# Residue replacements in a minibinder against cysteine dioxygenase type I

The target, cysteine dioxygenase type I from Rikenellaceae (possibly one domain of it): MQAIKTPVLADSYPLQPRITEGYEPFFTGLLGFCADATIDEALAARIKTYVQGWLATHPLDAFDRFSDESYLRTYLGRCPRTHWEAIVMSWKAGNRTSIHAHPQFAGYYFADGEFQVEIFEQAGPTALKLANVVRVNGQEGFAAIGHPGRFDNHIHRITCLSATAHSLHVYSDDALRGMTFVRNDSE

The starting minibinder, 69 residues: MEELTVKYDDEEYIVEKEKNYIRVYKGDDDLGILKKFANGKPEAEPAENLTEKEAKEIIEKVLRANGLI

Predicted complex (target, then binder):
């Protein structure tokens, strides 16, 4: 299947590429090896090494902007040609995502703090089954590889357990397009 | 895909309509998308620096004022 080309008018992405000032070397370096690569376990390992190496020397305290209502997203970069993106998320205790899925590549690199990650499996078009609950501390990371173009990869809900926390996320496409789910107990 | 330029509260917005979501921009700022959860309930997801509540308020007001929802 051919990749969908970005329109000349850039209608499928923001009018301007977004790169957070001071982090241009990070995202440029990331794109340099992932933008046109095959999305496989070797790439996932390379991304993990790159991100965790960066985080070891670049703490995320520049992103200490928090909300009681929800975690906040700050883009480190978004590529309008390839759709790869990297995002820092800033969390306070009790901040919790929706239950949602992701693009073909989804990498989660926890820089500091403590998180609960609920991992779900799809049991039908709208039905989910809780498959695992893990507690993740800073300096841990993992990735999931799904199917091209489907946005149904790795269904989870993340909750911040520490007073504050930061995570860095790498996606092969626009994460906002991930499928979103509701469970009965969240009504 | 449809792209519309609309106004709300004396500000100009760009609305990108896709099959499964509607994306809203204010100038160069991607405000986020309005999409449906698997149960069909519409929710707004912010792109950057907004909470889910803030994105929902802005995106829904812009779309509703212009008859798009």
């Amino acid at each position: 299947m051919q990749a969908i080309k970005t329109p000349v008018l850039a209608d499928s992405y923001p009018l301007q590429p977004r790169i957070t000032e001071g982090y241009e070397p990070f995202f440029t370096g990331l794109l340099g090896f992932c933008a046109d690569a095959t999305i496989d376990e070797a790439l996932a390992a390379r991304i993990k090494t790159y991100v965790q190496g960066w985080l070891a020397t670049h703490p995320l305290d520049a992103f200490d902007r928090f909300s009681d209502e929800s975690y906040l997203r700050t883009y480190l970069g978004r590529c309008p040609r390839t759709h790869w993106e990297a995002i820092v998320m800033s969390w306070k205790a009790g901040n919790r995502t929706s239950i949602h899925a992701h693009p073909q590549f989804a990498g989660y690199y926890f820089a500091d703090g403590e998180f609960q990650v609920e991992i779900f499996e799809q049991a039908g078009p709208t039905a989910l089954k809780l498959a695992n609950v893990v507690r993740v501390n800073g300096q841990e990371g993992f990735a999931a590889i799904g199917h091209p173009g489907r946005f149904d990869n790795h269904i989870h809900r993340i909750t911040c357990l520490s007073a504050t926390a930061h995570s860095l996320h790498v996606y092969s496409d626009d994460a906002l397009r991930g499928m979103t789910f509701v469970r009965n107990d969240s009504e | 895909m449809e792209e519309l330029t609309v106004k709300y509260d004396d500000e100009e917005y760009i609305v990108e309509k896709e099959k499964n979501y509607i994306r809203v921009y204010k100038g160069d700022d991607d405000l986020g998308i309005l999409k449906k959860f698997a149960n069909g309930k519409p929710e707004a997801e912010p792109a950057e620096n907004l909470t889910e509540k803030e994105a929902k308020e802005i995106i829904e007001k812009v779309l509703r004022a212009n008859g798009l929802i």

The site combines a basic patch on the target (Arg18, Arg65, Arg73, Arg78) with a partly hydrophobic stretch from Leu176 to Val182. The binder meets the first with Asp30, Glu45 and the loop around Glu48, and the second with Tyr21, Ile33, Lys35, Phe37 and Ala38.

Every structure and effect here is predicted, and none is measured. Each step is compared with the parent sequence, the best design up to that point, which changes only when a step improves on it.

## Step 1: Ala47 to Pro

After Ala47 to Pro, the predicted affinity is lower. The Ala47 backbone hydrogen-bonds to target Tyr75, while the variant cannot be placed reliably. Proline lacks an amide hydrogen and restricts the backbone, which may disturb this loop.

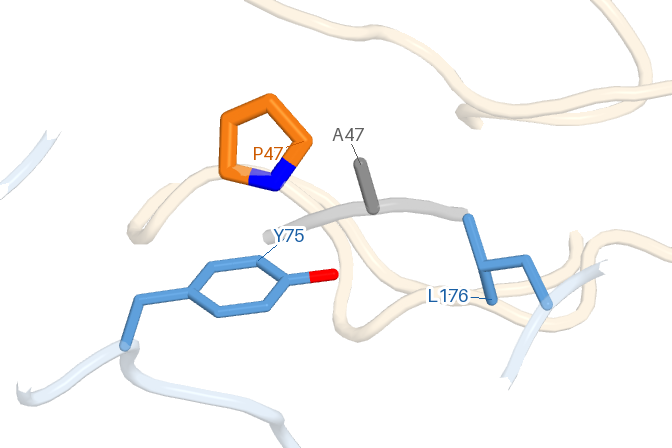
Ala47 to Pro, laid onto the parent's pose near target Tyr75 and Leu176, with the old side chain gray, the new one orange and target residues blue. In every panel, a dashed line is a polar contact in that particular model; the text counts only contacts that most of the models share.

## Step 2: Glu48 to Arg

The outcome of Glu48 to Arg is a loss of predicted binding. Glu48 lies against target Arg18, Thr74 and Tyr75. The variant has no dependable pose, but repulsion between the new arginine and the basic patch is a plausible cause.

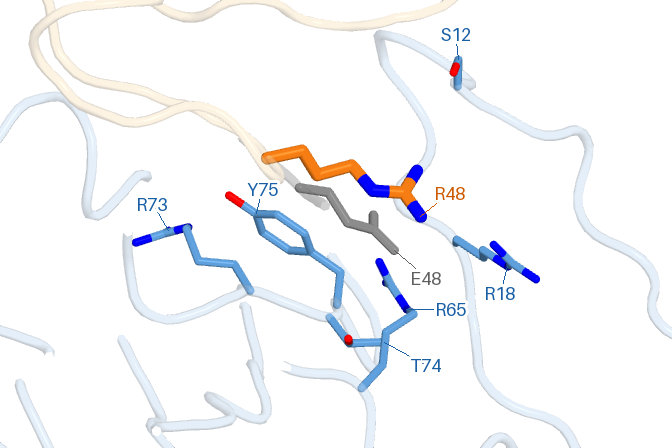
Glu48 to Arg, with target Arg18, Arg65, Arg73, Thr74 and Tyr75.

## Step 3: Met1 to Ser, Ile14 to Met, Tyr21 to Gln

Against the parent sequence, the computed binding outcome for these replacements is a loss. Of the old residues, only Tyr21 has a steady partner, target Arg177. Losing its ring may be the cause, although that change is not isolated and the variant's placement is uncertain.

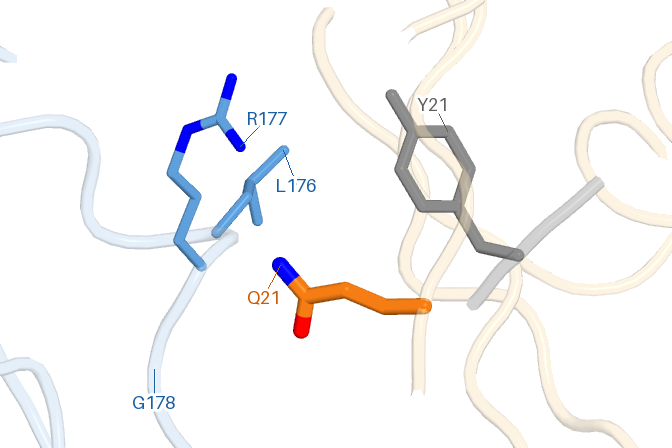
Tyr21 to Gln, with target Leu176, Arg177 and Gly178.

## Step 4: Thr51 to Ile, Glu52 to Lys

After these replacements, the predicted affinity is higher, and both enter the parent sequence. The binder shifts, and the hydrogen bond from Thr51 to target Glu69 gives way to Ile51 resting against target Glu69 and Ser70. Glu52 only grazes target Ser70, and Lys52 only grazes Ser70 and Ser98. The charge reversal may suit the surroundings of target Glu69, but neither replacement can be credited alone.

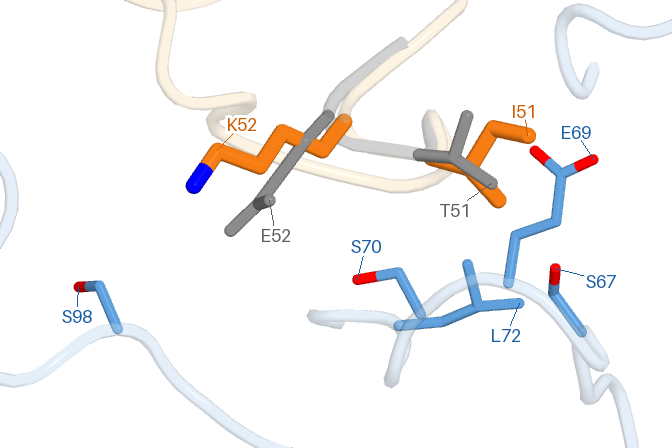
Thr51 to Ile and Glu52 to Lys, with the old binder laid onto the new pose near target Glu69, Ser70 and Ser98.

## Step 5: Glu3 to Arg, Thr5 to Arg, Phe37 to Met

The outcome is a gain in predicted binding, and all three replacements carry forward. Glu3 and Thr5 have no steady partners. In a shifted pose, Arg3 and Arg5 pair backbone to backbone with target Val8 and Thr6, and Arg3 also hydrogen-bonds to the backbone of target Ala10 and Tyr13. Binder Val6 and Asn66 pick up target Lys5.

Where Phe37 covers target Thr180 to Val182, Met37 reaches only Thr180. Engaging the target's N-terminal segment may explain the gain, but the individual contributions are unresolved.

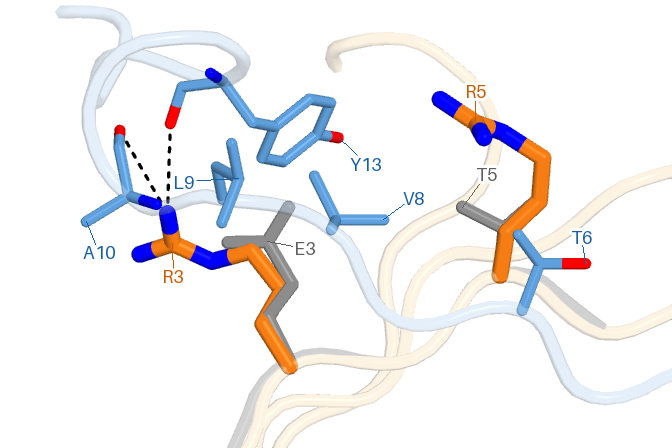
Glu3 to Arg and Thr5 to Arg, with the old binder laid onto the new pose near target Thr6, Val8, Ala10 and Tyr13.

## Step 6: Tyr21 to Gln, Leu50 to Lys

Relative to the parent sequence, the modelled binding outcome is a large loss. Tyr21 and Leu50 lean on target Arg177 and Arg65, respectively, and the variant finds no reliable pose. Removing the ring and putting a positive charge beside an arginine could both contribute.

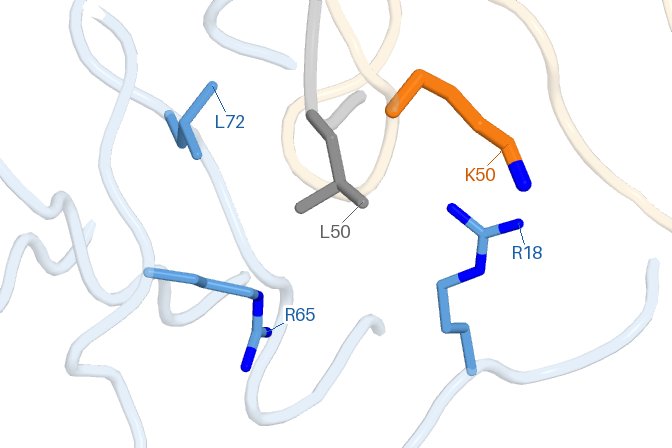
Leu50 to Lys, laid onto the parent's pose near target Arg18, Arg65 and Leu72.

## Step 7: Asn39 to Phe, Gly67 to Trp

After these replacements, the predicted affinity is much lower. Phe39 makes fuller contact than Asn39, settling against target Thr126, Phe181 and Val182. Position 67 trades a glancing contact with target Lys5 for one with Gln2. Binder Val6 and Asn66 lose target Lys5, and Arg3 loses its bond to target Ala10. The bulky tryptophan may dislodge the N-terminal segment, though it is not tested alone.

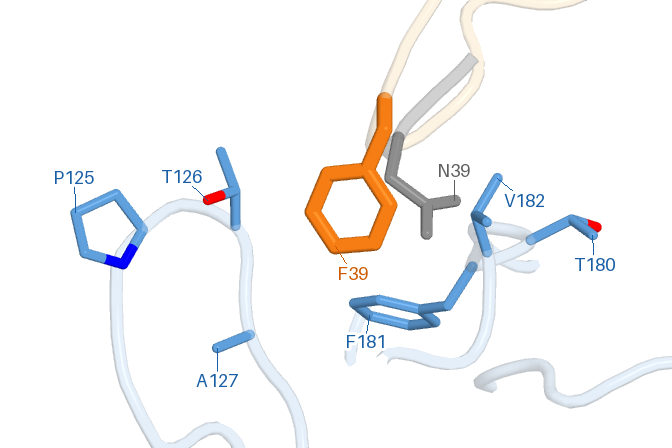
Asn39 to Phe, with target Thr126, Phe181 and Val182.

## Step 8: Asp30 to Pro, Asn49 to Gly

The outcome is a large loss of computed binding. Asp30 forms a salt bridge with target Arg78, and Asn49 brushes target Leu72 and Arg73. The variant's placement is uncertain. Proline removes the charge and may distort its strand, while glycine may loosen the loop.

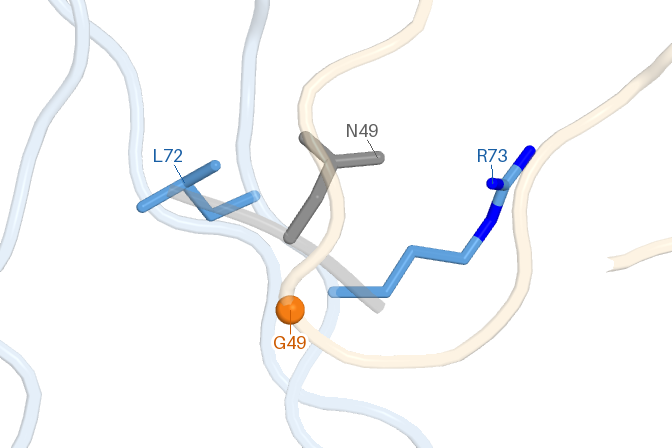
Asn49 to Gly, with target Leu72 and Arg73.

## Step 9: Gly27 to Arg, Glu48 to Asp

Compared with the parent sequence, predicted binding is a wash, so neither replacement is kept. Asp48 retains the salt bridge to target Arg18 but gives up Thr74 and Tyr75. Position 27 loses its backbone bond to target Tyr13, and binder Arg3 loses contacts too. New contacts from binder Glu43 to target Thr180 and from Glu45 to target Arg73 may compensate.

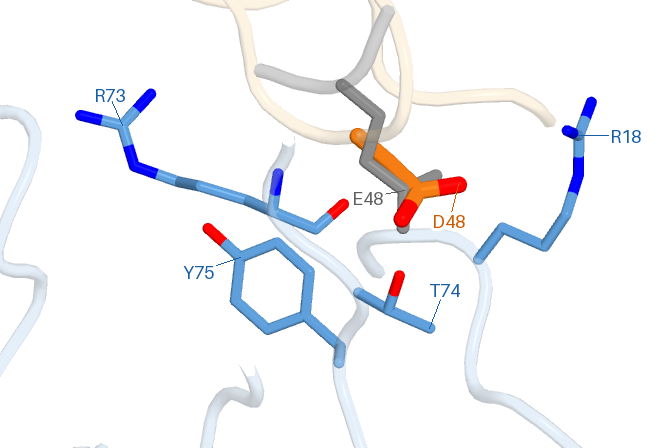
Glu48 to Asp, with target Arg18, Arg73, Thr74 and Tyr75.

## Step 10: Asp30 to Val

After Asp30 to Val, the expected affinity is far lower. The salt bridge to target Arg78 disappears, and valine only skims target Leu176. Contacts elsewhere with target Lys5 and Tyr75 also drop away. This lone replacement suggests that the charge pair anchors the wider interface.

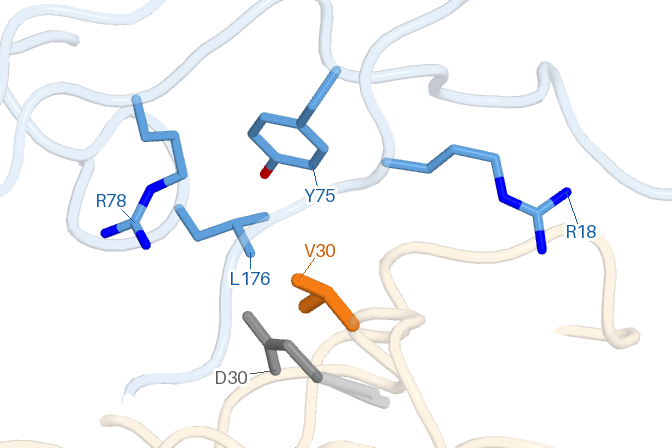
Asp30 to Val, with target Arg18, Tyr75, Arg78 and Leu176.

## Step 11: Glu48 to Gln

The outcome of Glu48 to Gln is no real change in predicted binding, and Glu48 stays. Glutamine exchanges the salt bridge to target Arg18 and the contacts with Thr74 and Tyr75 for a hydrogen bond to the target Arg73 backbone. Binder Leu4 also gains target Lys5. A negative charge at position 48 thus appears dispensable.

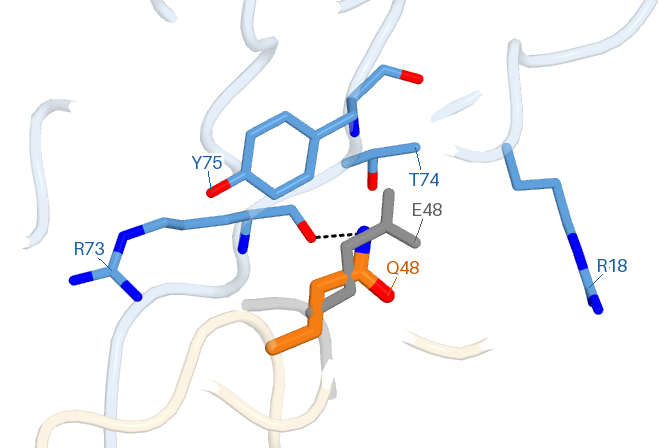
Glu48 to Gln, with target Arg18, Arg73, Thr74 and Tyr75.

## Step 12: Ile33 to Val

Against the parent sequence, the computed binding outcome is a wash, and Ile33 stays. The shorter valine keeps target Leu176 but no longer reaches Arg177. Binder Asn49 gains a backbone bond to target Arg73, while Arg3 loses its bond to target Ala10. Either branched side chain seems sufficient to cover the leucine.

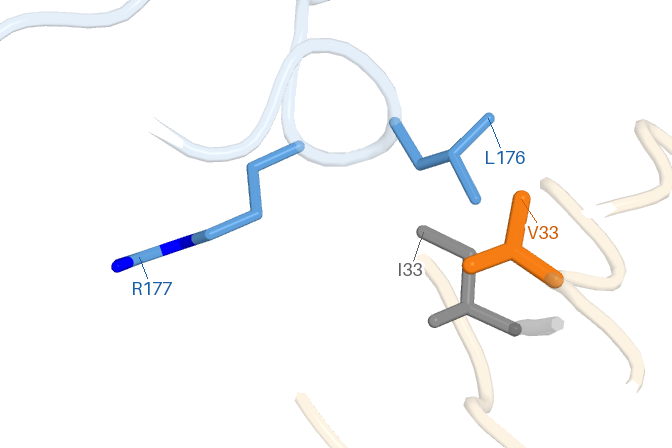
Ile33 to Val, with target Leu176 and Arg177.

## Step 13: Asp28 to Tyr, Asn39 to Arg, Glu45 to Ile

After these replacements, the modelled affinity is much lower. Asp28 touches target Gln16, and Tyr28 adds target Leu15 and a hydrogen bond to Tyr13. However, binder Arg3 loses target Val8 and Tyr13, and Ile45 has less contact than Glu45 with target Leu176. Position 39 remains peripheral. Tyr28 may compete with Arg3, but the cause is not isolated.

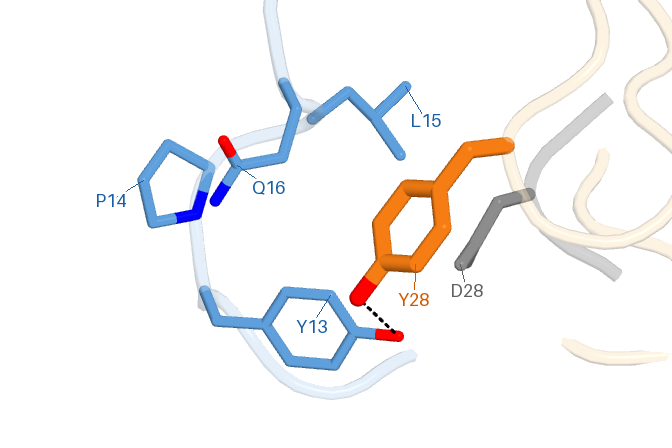
Asp28 to Tyr, with target Tyr13, Leu15 and Gln16.

## Step 14: Ile51 to Thr

The outcome of Ile51 to Thr is a gain in predicted binding, and the parent sequence takes it up. Ile51 by now only grazes target Glu69 and Leu72, whereas threonine sits against Glu69. Binder Glu43 and Asn49 gain hydrogen bonds to target Thr180 and Arg65, although Arg3 and Arg5 lose some contacts.

A small polar residue may suit the acidic neighbour better. This reversal hints that Lys52 drives the gain in step 4, though the sequence and pose differ between the two steps.

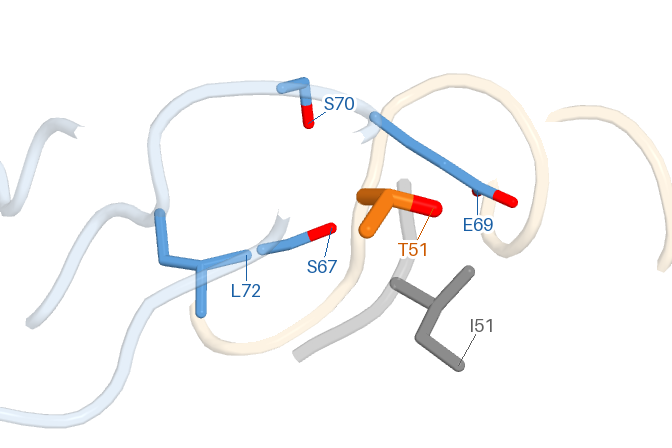
Ile51 to Thr, with target Glu69, Ser70 and Leu72.

## Step 15: Asn49 to Tyr, Thr51 to Gln

Relative to the parent sequence, the predicted binding outcome is a loss. Asn49 hydrogen-bonds to target Arg65 and the Arg73 backbone, while Tyr49 merely skims target Ser70 to Arg73. Gln51 has less contact with target Glu69, and binder Glu43 loses target Thr180. Binder Leu50 and Lys53 gain contacts, but the larger side chains may fit this loop poorly.

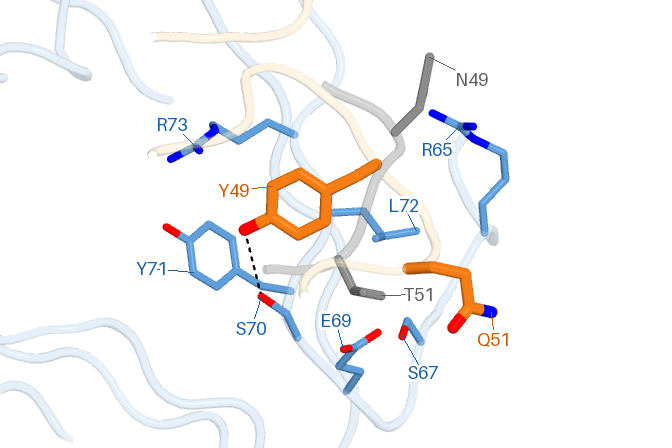
Asn49 to Tyr and Thr51 to Gln, with target Arg65, Glu69, Leu72 and Arg73.

## The final design

The best design is that of step 14, with far better predicted binding than the start. It carries Glu3 to Arg, Thr5 to Arg, Phe37 to Met and Glu52 to Lys.

Its sequence: MERLRVKYDDEEYIVEKEKNYIRVYKGDDDLGILKKMANGKPEAEPAENLTKKEAKEIIEKVLRANGLI

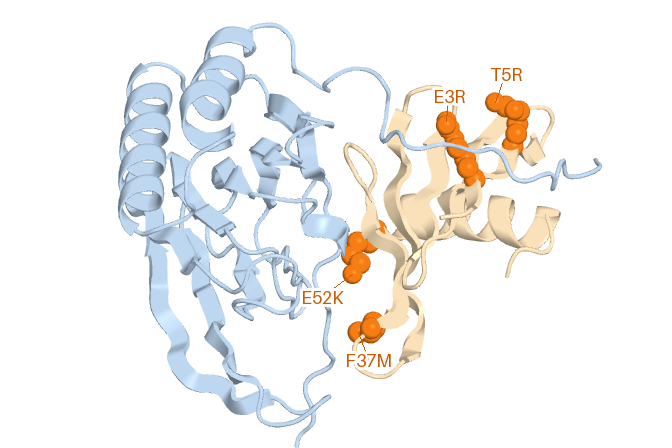
The final complex, with the target pale blue, the binder pale orange and side chains that differ from the start as orange spheres.

## What this target wants from a binder

The predictions favor an acidic residue at binder position 30, facing target Arg78. They also favor a first strand lying along the target's N-terminal segment: in the final model, binder Arg3, Leu4 and Arg5 meet target Val8, Lys5 and Ile4. Some of this contact is through the backbone, so arginine itself may not be essential.

Along target Leu176 to Val182, the favored design presents nonpolar surfaces from Tyr21, Ile33 (valine does about as well), Met37 and Ala38, with hydrogen bonds from Lys35 and Glu43. In the binder loop beside the basic patch, the predictions favor alanine over proline at 47, an acid or amide over arginine at 48, and threonine over isoleucine at 51.

Keeping binder Tyr21, Asn49 and Leu50 looks prudent, as does avoiding bulk at 28, 39 and 67, although that evidence comes only from combined replacements. Added aromatic contacts bring no predicted benefit in variants that also loosen the hold on the target's N-terminal segment.